# Side-chain edits in a nanobody designed against a bacterial BON domain-containing protein

The target was a bacterial BON domain-containing protein: MAVDDKLINVRVDQIFVRRGVDTTKLNYSTAKGSVTITGFLKGRSKTAEPKSNTDMKQIDYMIRKIPNVKGVVWNLQNWRKDGATWKKIMSAKEQFGEGG

The starting binder, a nanobody numbered sequentially along its chain, was: QVQLQESGGGLVQPGGSLRLSCAASGLTSGYYRMSWYRQAPGKERELVATTISSTNFIQYADSVKGRFTISRDNAKNTVSLQMNSLKPEDTAVYYCNLRLFLDDRNENYWGQGTQVTVSS

Backbone model:
């Protein structure tokens, strides 16, 4: 039997928690090994927040290594993948609705 | 509907200990993460400790490592937080959180909170 899609979601969550991401702003949906990640990617603290193309590539790589993951689709409000490069598209200020 | 009941808060002197407990009812999946968060007045809520029901995963905030221990009783769907060597900066409302993993979404449930006060 294929690995349960709920277990894939658990493993995705574990990756984000280990990286200090505020997972309350994210949602993970998995269908037959195809993972879709939606929401807003923020750290629980400024130092934990993913900031760079390298950070995003590492997270993406770790998710793709989860057993039975067939693909990953990212639909974030504050990051975009242009080909092989990740770009941040919304400031932390705009996410919080505060000056800063 | 998932419901969470926290208990075990109170007033304690620095260096003392408390044990918090959180019992979950209404679970519709065996895939969930239970966590303790805390929030002091005027501060953002922070993750204190977390554990996942289906794995050996445990994580602590740096500020509590070595002093706090999270444990889980899967038969009762209950997590506990043993808090030793308490400091005034541990003063906060402590919240139990459960993140439920479904195929198409994740759901978050929060307890009402229990006050922990550490003062001399």
């Amino acid at each position: 039997m294929a690995v349960d899609d709920k277990l894939i979601n658990v493993r995705v969550d574990q990756i984000f928690v280990r990286r200090g991401v505020d997972t309350t702003k994210l949602n993970y949906s998995t269908a037959k090994g195809s993972v879709t990640i939606t929401g807003f990617l923020k750290g629980r603290s400024k130092t934990a927040e993913p900031k760079s193309n390298t950070d995003m590539k590492q997270i993406d790589y770790m998710i793709r290594k989860i057993p039975n993951v067939k693909g990953v689709v990212w639909n974030l409000q504050n990051w975009r993948k242009d080909g092989a490069t990740w770009k941040k598209i919304m400031s932390a200020k705009e996410q919080f609705g505060e000056g800063g | 509907q998932v419901q969470l009941q926290e208990s075990g808060g109170g007033l304690v002197q620095p260096g003392g200990s408390l044990r918090l407990s959180c019992a979950a009812s209404g679970l519709t999946s065996g895939y969930y993460r239970m966590s303790w968060y805390r929030q002091a007045p005027g501060k953002e809520r922070e993750l204190v400790a977390t554990t996942i029901s289906s794995t050996n995963f445990i994580q602590y905030a740096d500020s509590v490592k070595g002093r706090f221990t999270i444990s889980r009783d899967n038969a009762k769907n209950t997590v506990s937080l043993q808090m030793n060597s308490l400091k005034p900066e541990d003063t906060a409302v402590y919240y139990c959180n459960l993140r439920l993993f479904l195929d198409d979404r994740n759901e978050n449930y929060w307890g009402q909170g229990t006050q922990v006060t550490v003062s001399s």

All structures and binding effects described here were computed rather than measured, and they could be mistaken.

## 1. Position 31

Binding was evaluated for Y to I at position 31, which was predicted to hurt it greatly relative to the starting design, the first reference. In CDR1, the tyrosine had lain against the target's D4, K6, L7 and V10, at the beginning of a helix. Isoleucine reached only V10, and the binder's R33, Q59 and F101 also lost contacts. A short, branched side chain probably could not span the surface that the ring had covered. The edit was dropped.

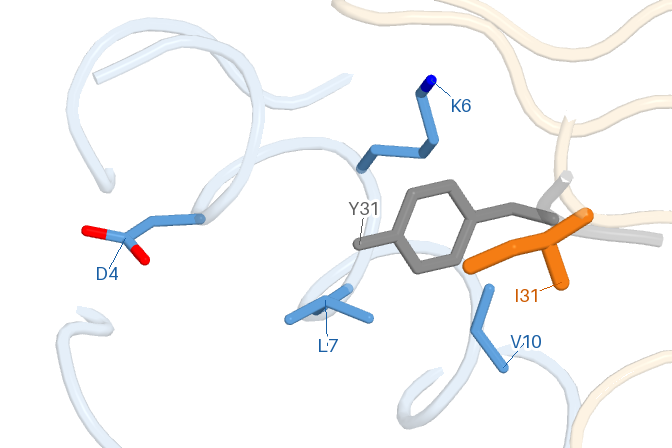
Y to I at position 31 beside target D4, K6, L7 and V10, with the old side chain gray, the new one orange and the target's residues blue. Each close-up shows one of several predicted models, with close polar atoms joined by dashes; the text follows the consensus of the predictions, so the two can differ.

## 2. Position 105

Binding-wise, the variant with R to Y at position 105 was predicted to be impaired. Both side chains at this CDR3 position only grazed N27 and Y28 on the target's strand, while the binder's neighbouring N106 lost its packing against N27. The ring thus added nothing and may have disturbed the loop, although the contacts explained little. Arginine stayed.

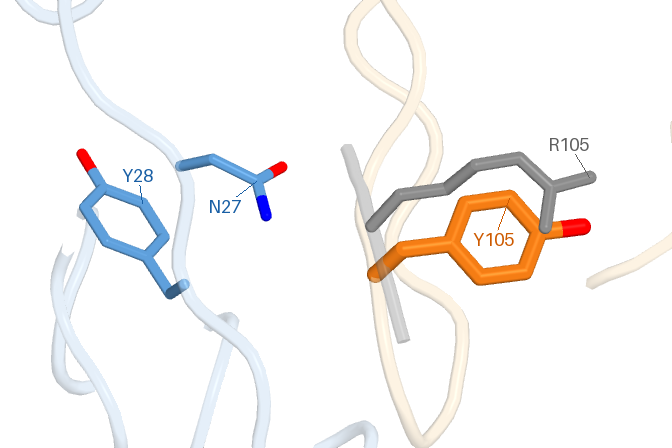
R to Y at position 105, with target N27 and Y28.

## 3. Positions 31 and 57

With Y to F at position 31 and F to Y at position 57, binding was likely to be far poorer. F31 kept the target's K6 and V10 but lost D4 and L7, whereas Y57 in CDR2 met the target's Q14, V17 and R18 just as phenylalanine had. The binder's I52 and D103 also lost contacts. These changes cast suspicion on the missing hydroxyl at position 31, but the edits were not separated, and neither was kept.

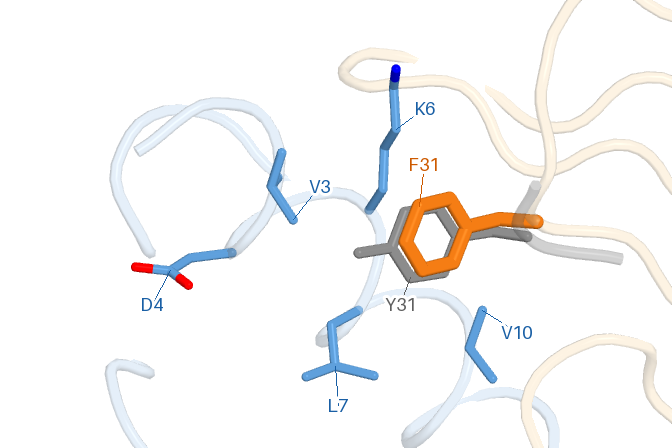
Y to F at position 31, with target D4, K6, L7 and V10.

## 4. Position 50

With T to M at position 50, the binder was expected to bind less tightly. The longer methionine in CDR2 settled against the target's V17, which threonine had scarcely reached. However, the binder's R33 lost its own contact with V17, and its D103 lost a hydrogen bond to the backbone of target K6. Methionine may have crowded an already occupied site, and the reference stood.

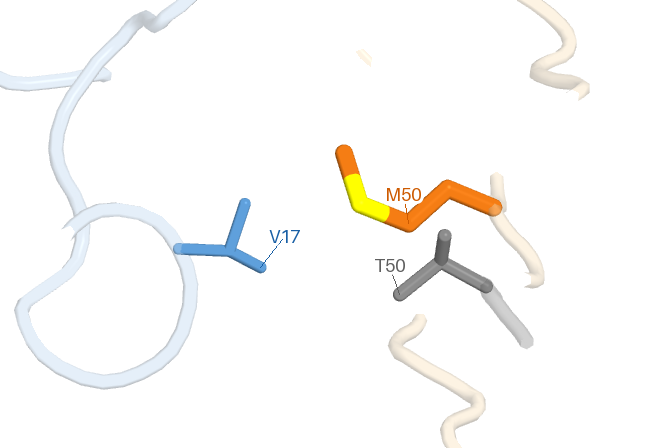
T to M at position 50, with target V17.

## 5. Position 55

Following T to I at position 55, the complex showed improved binding in the model. Threonine in CDR2 had only brushed the target's Q14, but isoleucine rested against V10, R11 and Q14 on the helix. A nonpolar side chain suits valine and the carbon-rich stems of arginine and glutamine, and this added burial apparently outweighed a lost contact between binder R33 and target V17. The variant became the reference.

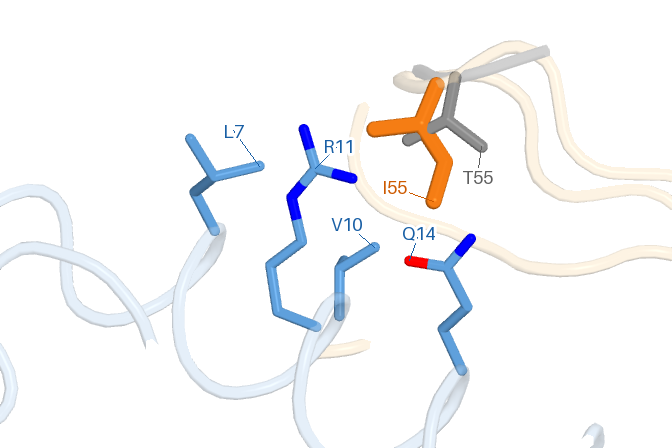
T to I at position 55, with target V10, R11 and Q14.

## 6. Position 103

After D to S at position 103, the binder was predicted to hold the target more tightly than the reference did. The CDR3 aspartate had lain against the target's K6 and formed a salt bridge with it, but had also sat near the like-charged D5. Serine gave up these interactions while preserving the backbone hydrogen bonds to target N9 and T30. Relief from repulsion was plausibly worth more than the salt bridge, and the edit was carried forward.

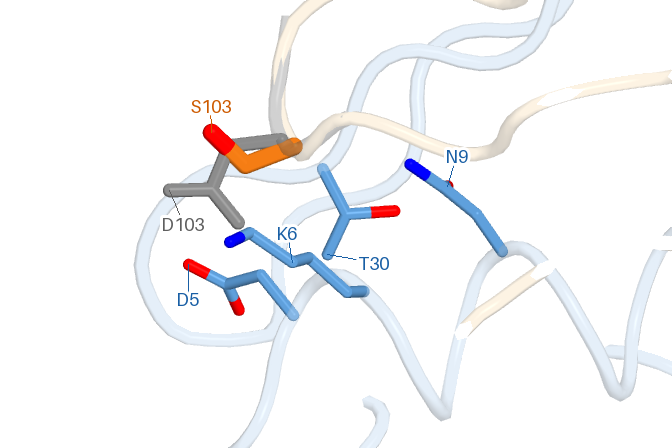
D to S at position 103, with target D5, K6, N9 and T30.

## 7. Position 54

Binding was evaluated for S to V at position 54, which neither helped nor hurt it in the prediction. Serine and valine alike made only glancing contact with the target's V10. This CDR2 position seemed too peripheral for a small nonpolar side chain to bury useful surface, and serine remained.

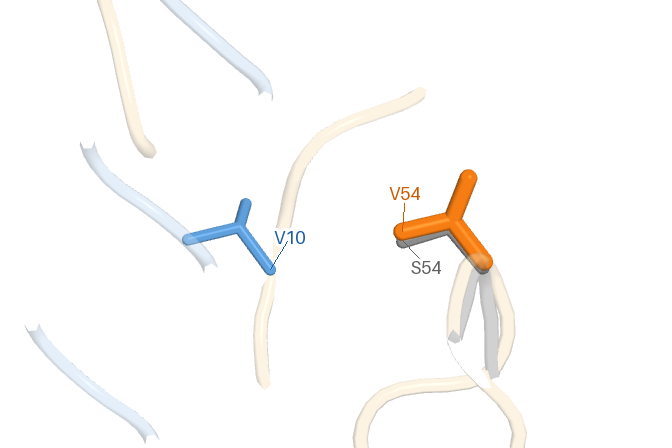
S to V at position 54, with target V10.

## 8. Positions 106 and 108

The variant with N to T at position 106 and N to D at position 108 had improved predicted binding. In CDR3, T106 kept the backbone hydrogen bond to target N27 and the packing against Y28, while its side chain bonded to N27 instead of the Y28 backbone. D108 just reached the target's T24, where asparagine had made no lasting contact. The binder's R99 gained a hydrogen bond to Y28, and its R105 paired with that residue backbone to backbone.

Threonine favors extended conformations and may have helped the loop lie along the target's strand, but neither edit was tested alone. Both entered the reference.

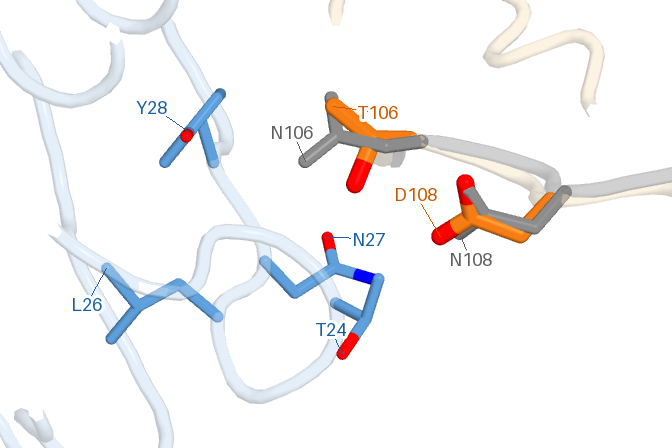
N to T at position 106 and N to D at position 108, with target T24, N27 and Y28.

## 9. Position 101

With F to T at position 101, binding was likely to be poorer. This CDR3 phenylalanine had bridged the target's helix, at N9, V10 and D13, and its strand, at Y28. Threonine retained only N9 and V10. The binder's Y31 also lost its contacts with target D4 and K6, including a hydrogen bond to D4 present in the reference. Scattered gains elsewhere apparently could not replace the ring, so the edit was discarded.

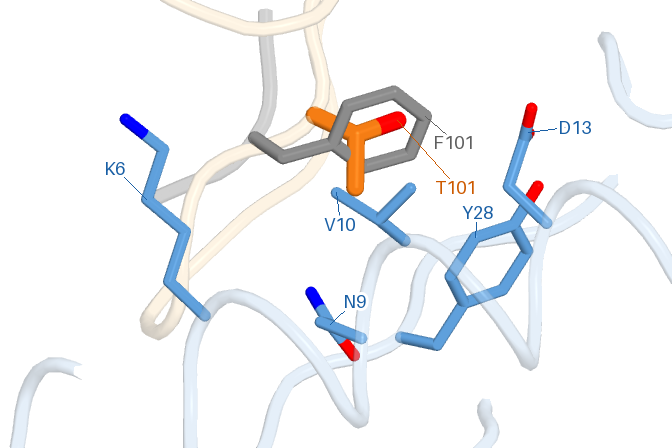
F to T at position 101, with target N9, V10, D13 and Y28.

## 10. Position 33

With R to H at position 33, the binder was expected to bind far less tightly. In the reference, this CDR1 arginine formed a salt bridge with the target's D13, lay against V17 and hydrogen-bonded to T23. Histidine, shorter and mostly uncharged, managed only a hydrogen bond to D13, and the binder's Y31, I52 and I55 lost contacts along the helix. Both charge and reach appeared to matter, and arginine was retained.

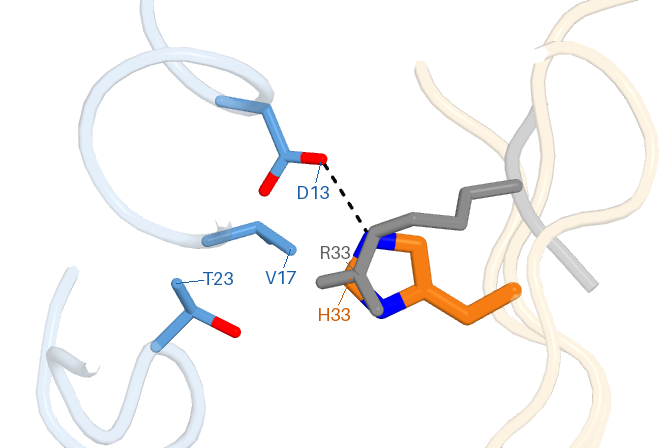
R to H at position 33, with target D13, V17 and T23.

## 11. Position 104

Following D to T at position 104, the modelled complex showed unchanged binding. This CDR3 residue bonded to the target's S29 through its backbone, which threonine did equally well. The aspartate's charge seemed to contribute little, and the reference was left as it was.

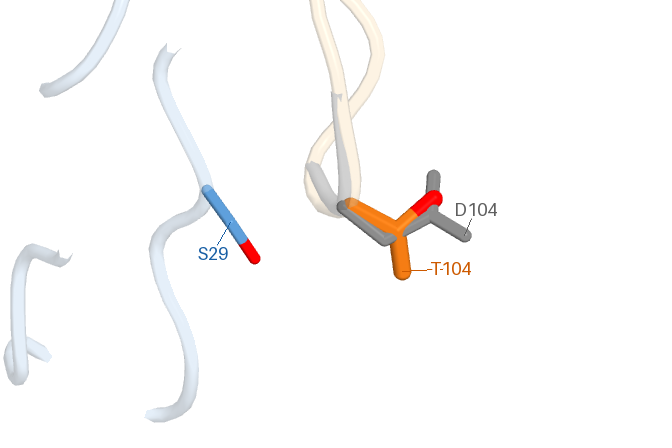
D to T at position 104, with target S29.

## 12. Position 52

After I to F at position 52, the binder was predicted to hold on about as tightly as the reference. The larger CDR2 side chain extended its contact from the target's V10 to D13 and Q14. Binder Q59 gained a hydrogen bond to the backbone of target V17, while binder Y31 lost its packing against D4. Covering polar residues with a ring may have offered little net benefit, and isoleucine stayed.

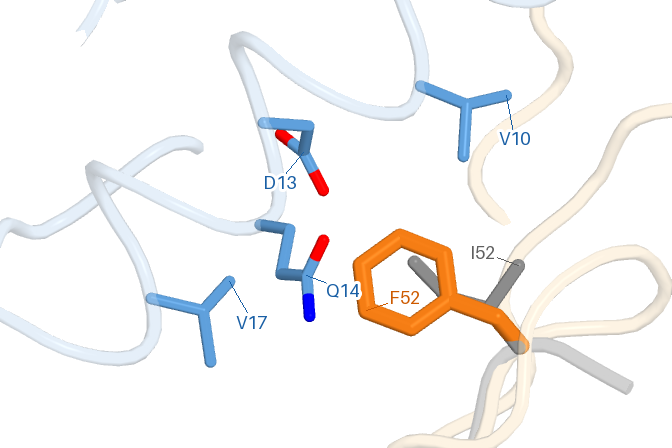
I to F at position 52, with target V10, D13 and Q14.

## 13. Position 101

Binding was evaluated for F to V at position 101, which was predicted to hurt it. Valine reached the target's N9, V10 and D13 but, like threonine, missed Y28. The binder's Y31 again left D4 and K6, this time shifting toward D13. Nonpolar character alone was apparently insufficient without the reach to join helix and strand. The edit was not adopted.

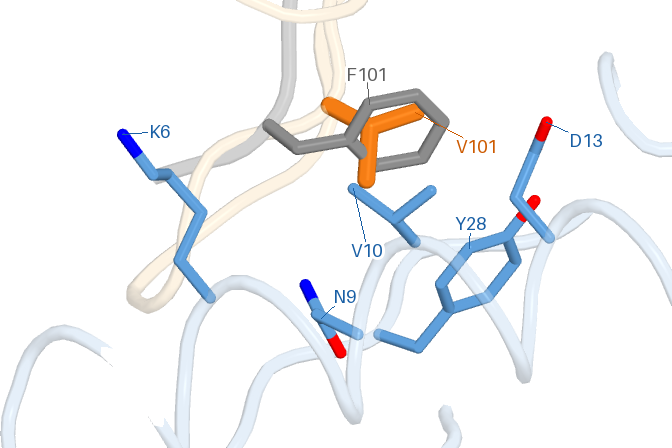
F to V at position 101, with target N9, V10, D13 and Y28.

## 14. Position 101

Binding-wise, the variant with F to W at position 101 was predicted to be severely impaired. Tryptophan touched the same target residues as phenylalanine, but the binder's R99 lost its salt bridge with D13 and its packing against T23, and Y31 slipped off D4. Despite some gains elsewhere, the larger ring probably displaced important neighbours. Together with the smaller replacements, this suggested a site closely matched to phenylalanine, which was kept.

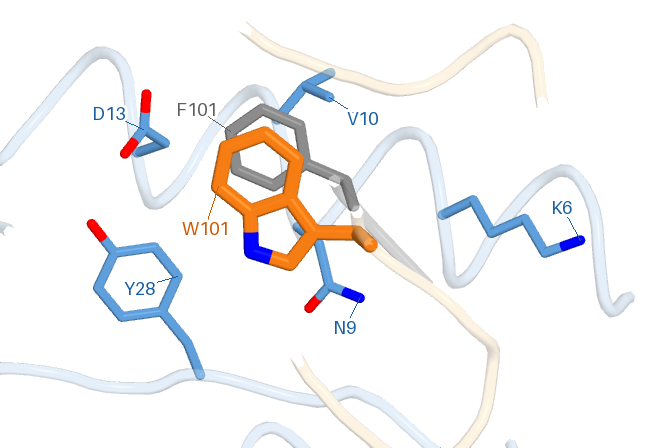
F to W at position 101, with target N9, V10, D13 and Y28.

## 15. Positions 29 and 31

With S to G at position 29 and Y to N at position 31, binding was likely to be poorer. Glycine gave up only a faint CDR1 contact with the target's K6. Asparagine kept V10 but lost the tyrosine's hydrogen bond to D4 and its cover of D4, K6 and L7. A new salt bridge between binder E44 and target K42 did not appear to compensate. The result echoed the earlier rounds at position 31, though glycine may have contributed, and both edits were dropped.

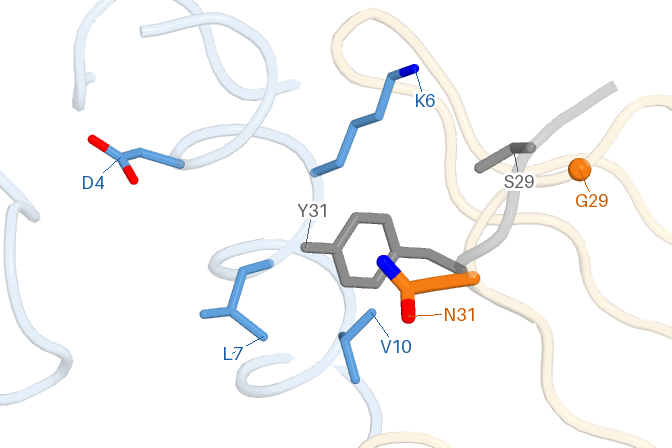
S to G at position 29 and Y to N at position 31, with target D4, K6, L7 and V10.

## 16. Positions 55 and 57

With I to Y at position 55 and F to H at position 57, the binder was expected to bind less tightly. Y55 lost the target's V10 and only skimmed R11 and Q14, while H57 retained R18 but lost Q14 and V17. These more polar side chains seemed to fit the helix face less snugly, although their separate effects could not be resolved. The reference stood.

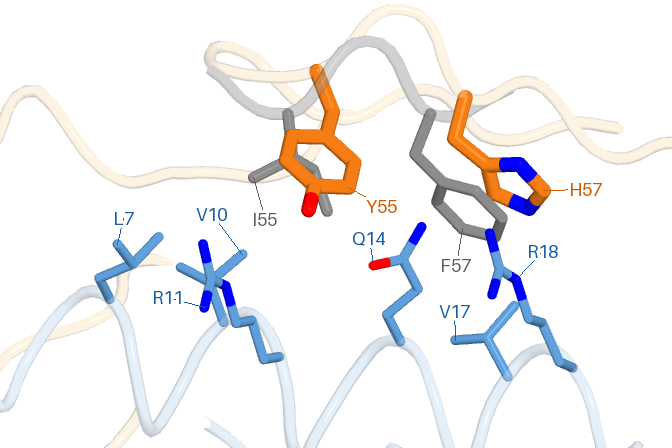
I to Y at position 55 and F to H at position 57, with target V10, R11, Q14, V17 and R18.

## 17. Positions 103 and 104

Following S to T at position 103 and D to G at position 104, the complex showed greatly impaired binding in the model. T103 lost the backbone hydrogen bonds to target N9 and T30 and merely brushed A2 and K6. G104 still bonded to target S29, but the binder's R105 no longer paired with Y28. Branching at 103, flexibility at 104, or both may have pulled the loop out of alignment. Neither edit was kept.

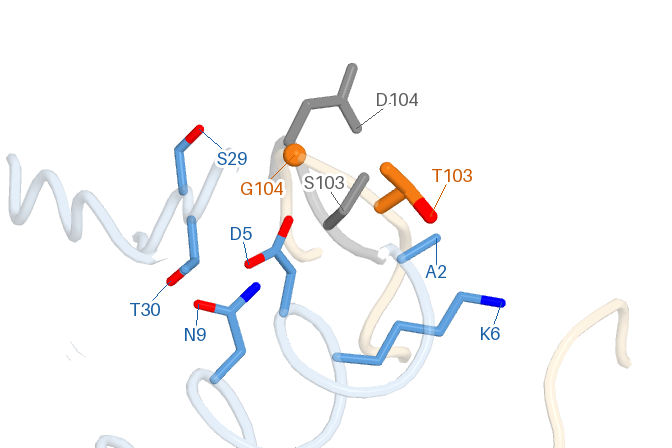
S to T at position 103 and D to G at position 104, with target K6, N9, S29 and T30.

## 18. Position 104

After D to S at position 104, the binder was predicted to hold the target about as tightly as the reference did. The backbone hydrogen bond to target S29 persisted, as it had with threonine. The pairing of binder R105 with target Y28 disappeared at no evident cost, suggesting that this bond alone was not decisive. Aspartate remained.

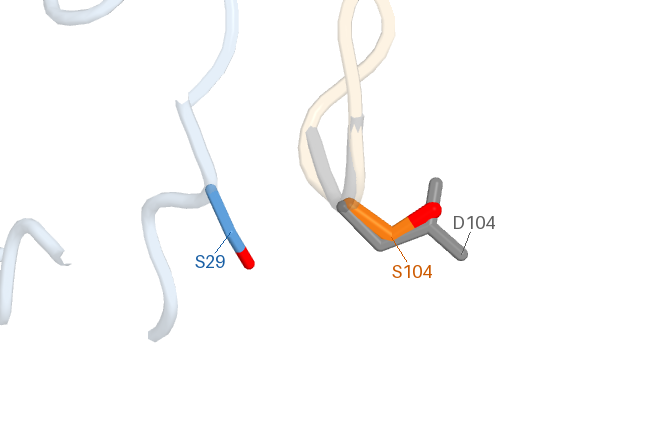
D to S at position 104, with target S29.

## The resulting design and the target's preferences

The best design was the reference established in round 8: QVQLQESGGGLVQPGGSLRLSCAASGLTSGYYRMSWYRQAPGKERELVATTISSINFIQYADSVKGRFTISRDNAKNTVSLQMNSLKPEDTAVYYCNLRLFLSDRTEDYWGQGTQVTVSS

It carried T to I at position 55, D to S at position 103, N to T at position 106 and N to D at position 108. Its interface was modelled with confidence, and its predicted binding was far better than that of the starting design.

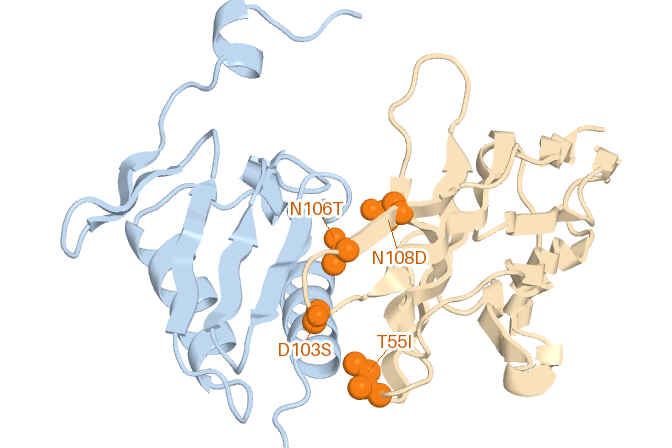
The whole final complex, with the target pale blue, the binder pale orange and the side chains that differ from the start as orange spheres.

Along the target's helix, the predictions favored tyrosine at binder position 31, covering D4, K6, L7 and V10, and a compact nonpolar side chain such as isoleucine at 55. Phenylalanine at 57 covered Q14, V17 and R18, while 52 accepted either isoleucine or phenylalanine. The target's acidic D13 was best served by long, positive side chains, supplied by the binder's R33 and R99. Between helix and strand, position 101 called for phenylalanine, with smaller and larger replacements both faring worse.

Along the target's strand, from N27 to T30, the predictions favored a CDR3 that preserved its backbone hydrogen bonds, with a small, uncharged serine at 103 and the combination of T106 and D108. Positions 54 and 104 tolerated the single edits tried. The changes to avoid were shortening the side chains at 31 or 33, placing negative charge near the target's D5, and adding bulk at 50 or 101, where it appeared to come at the expense of neighbouring contacts.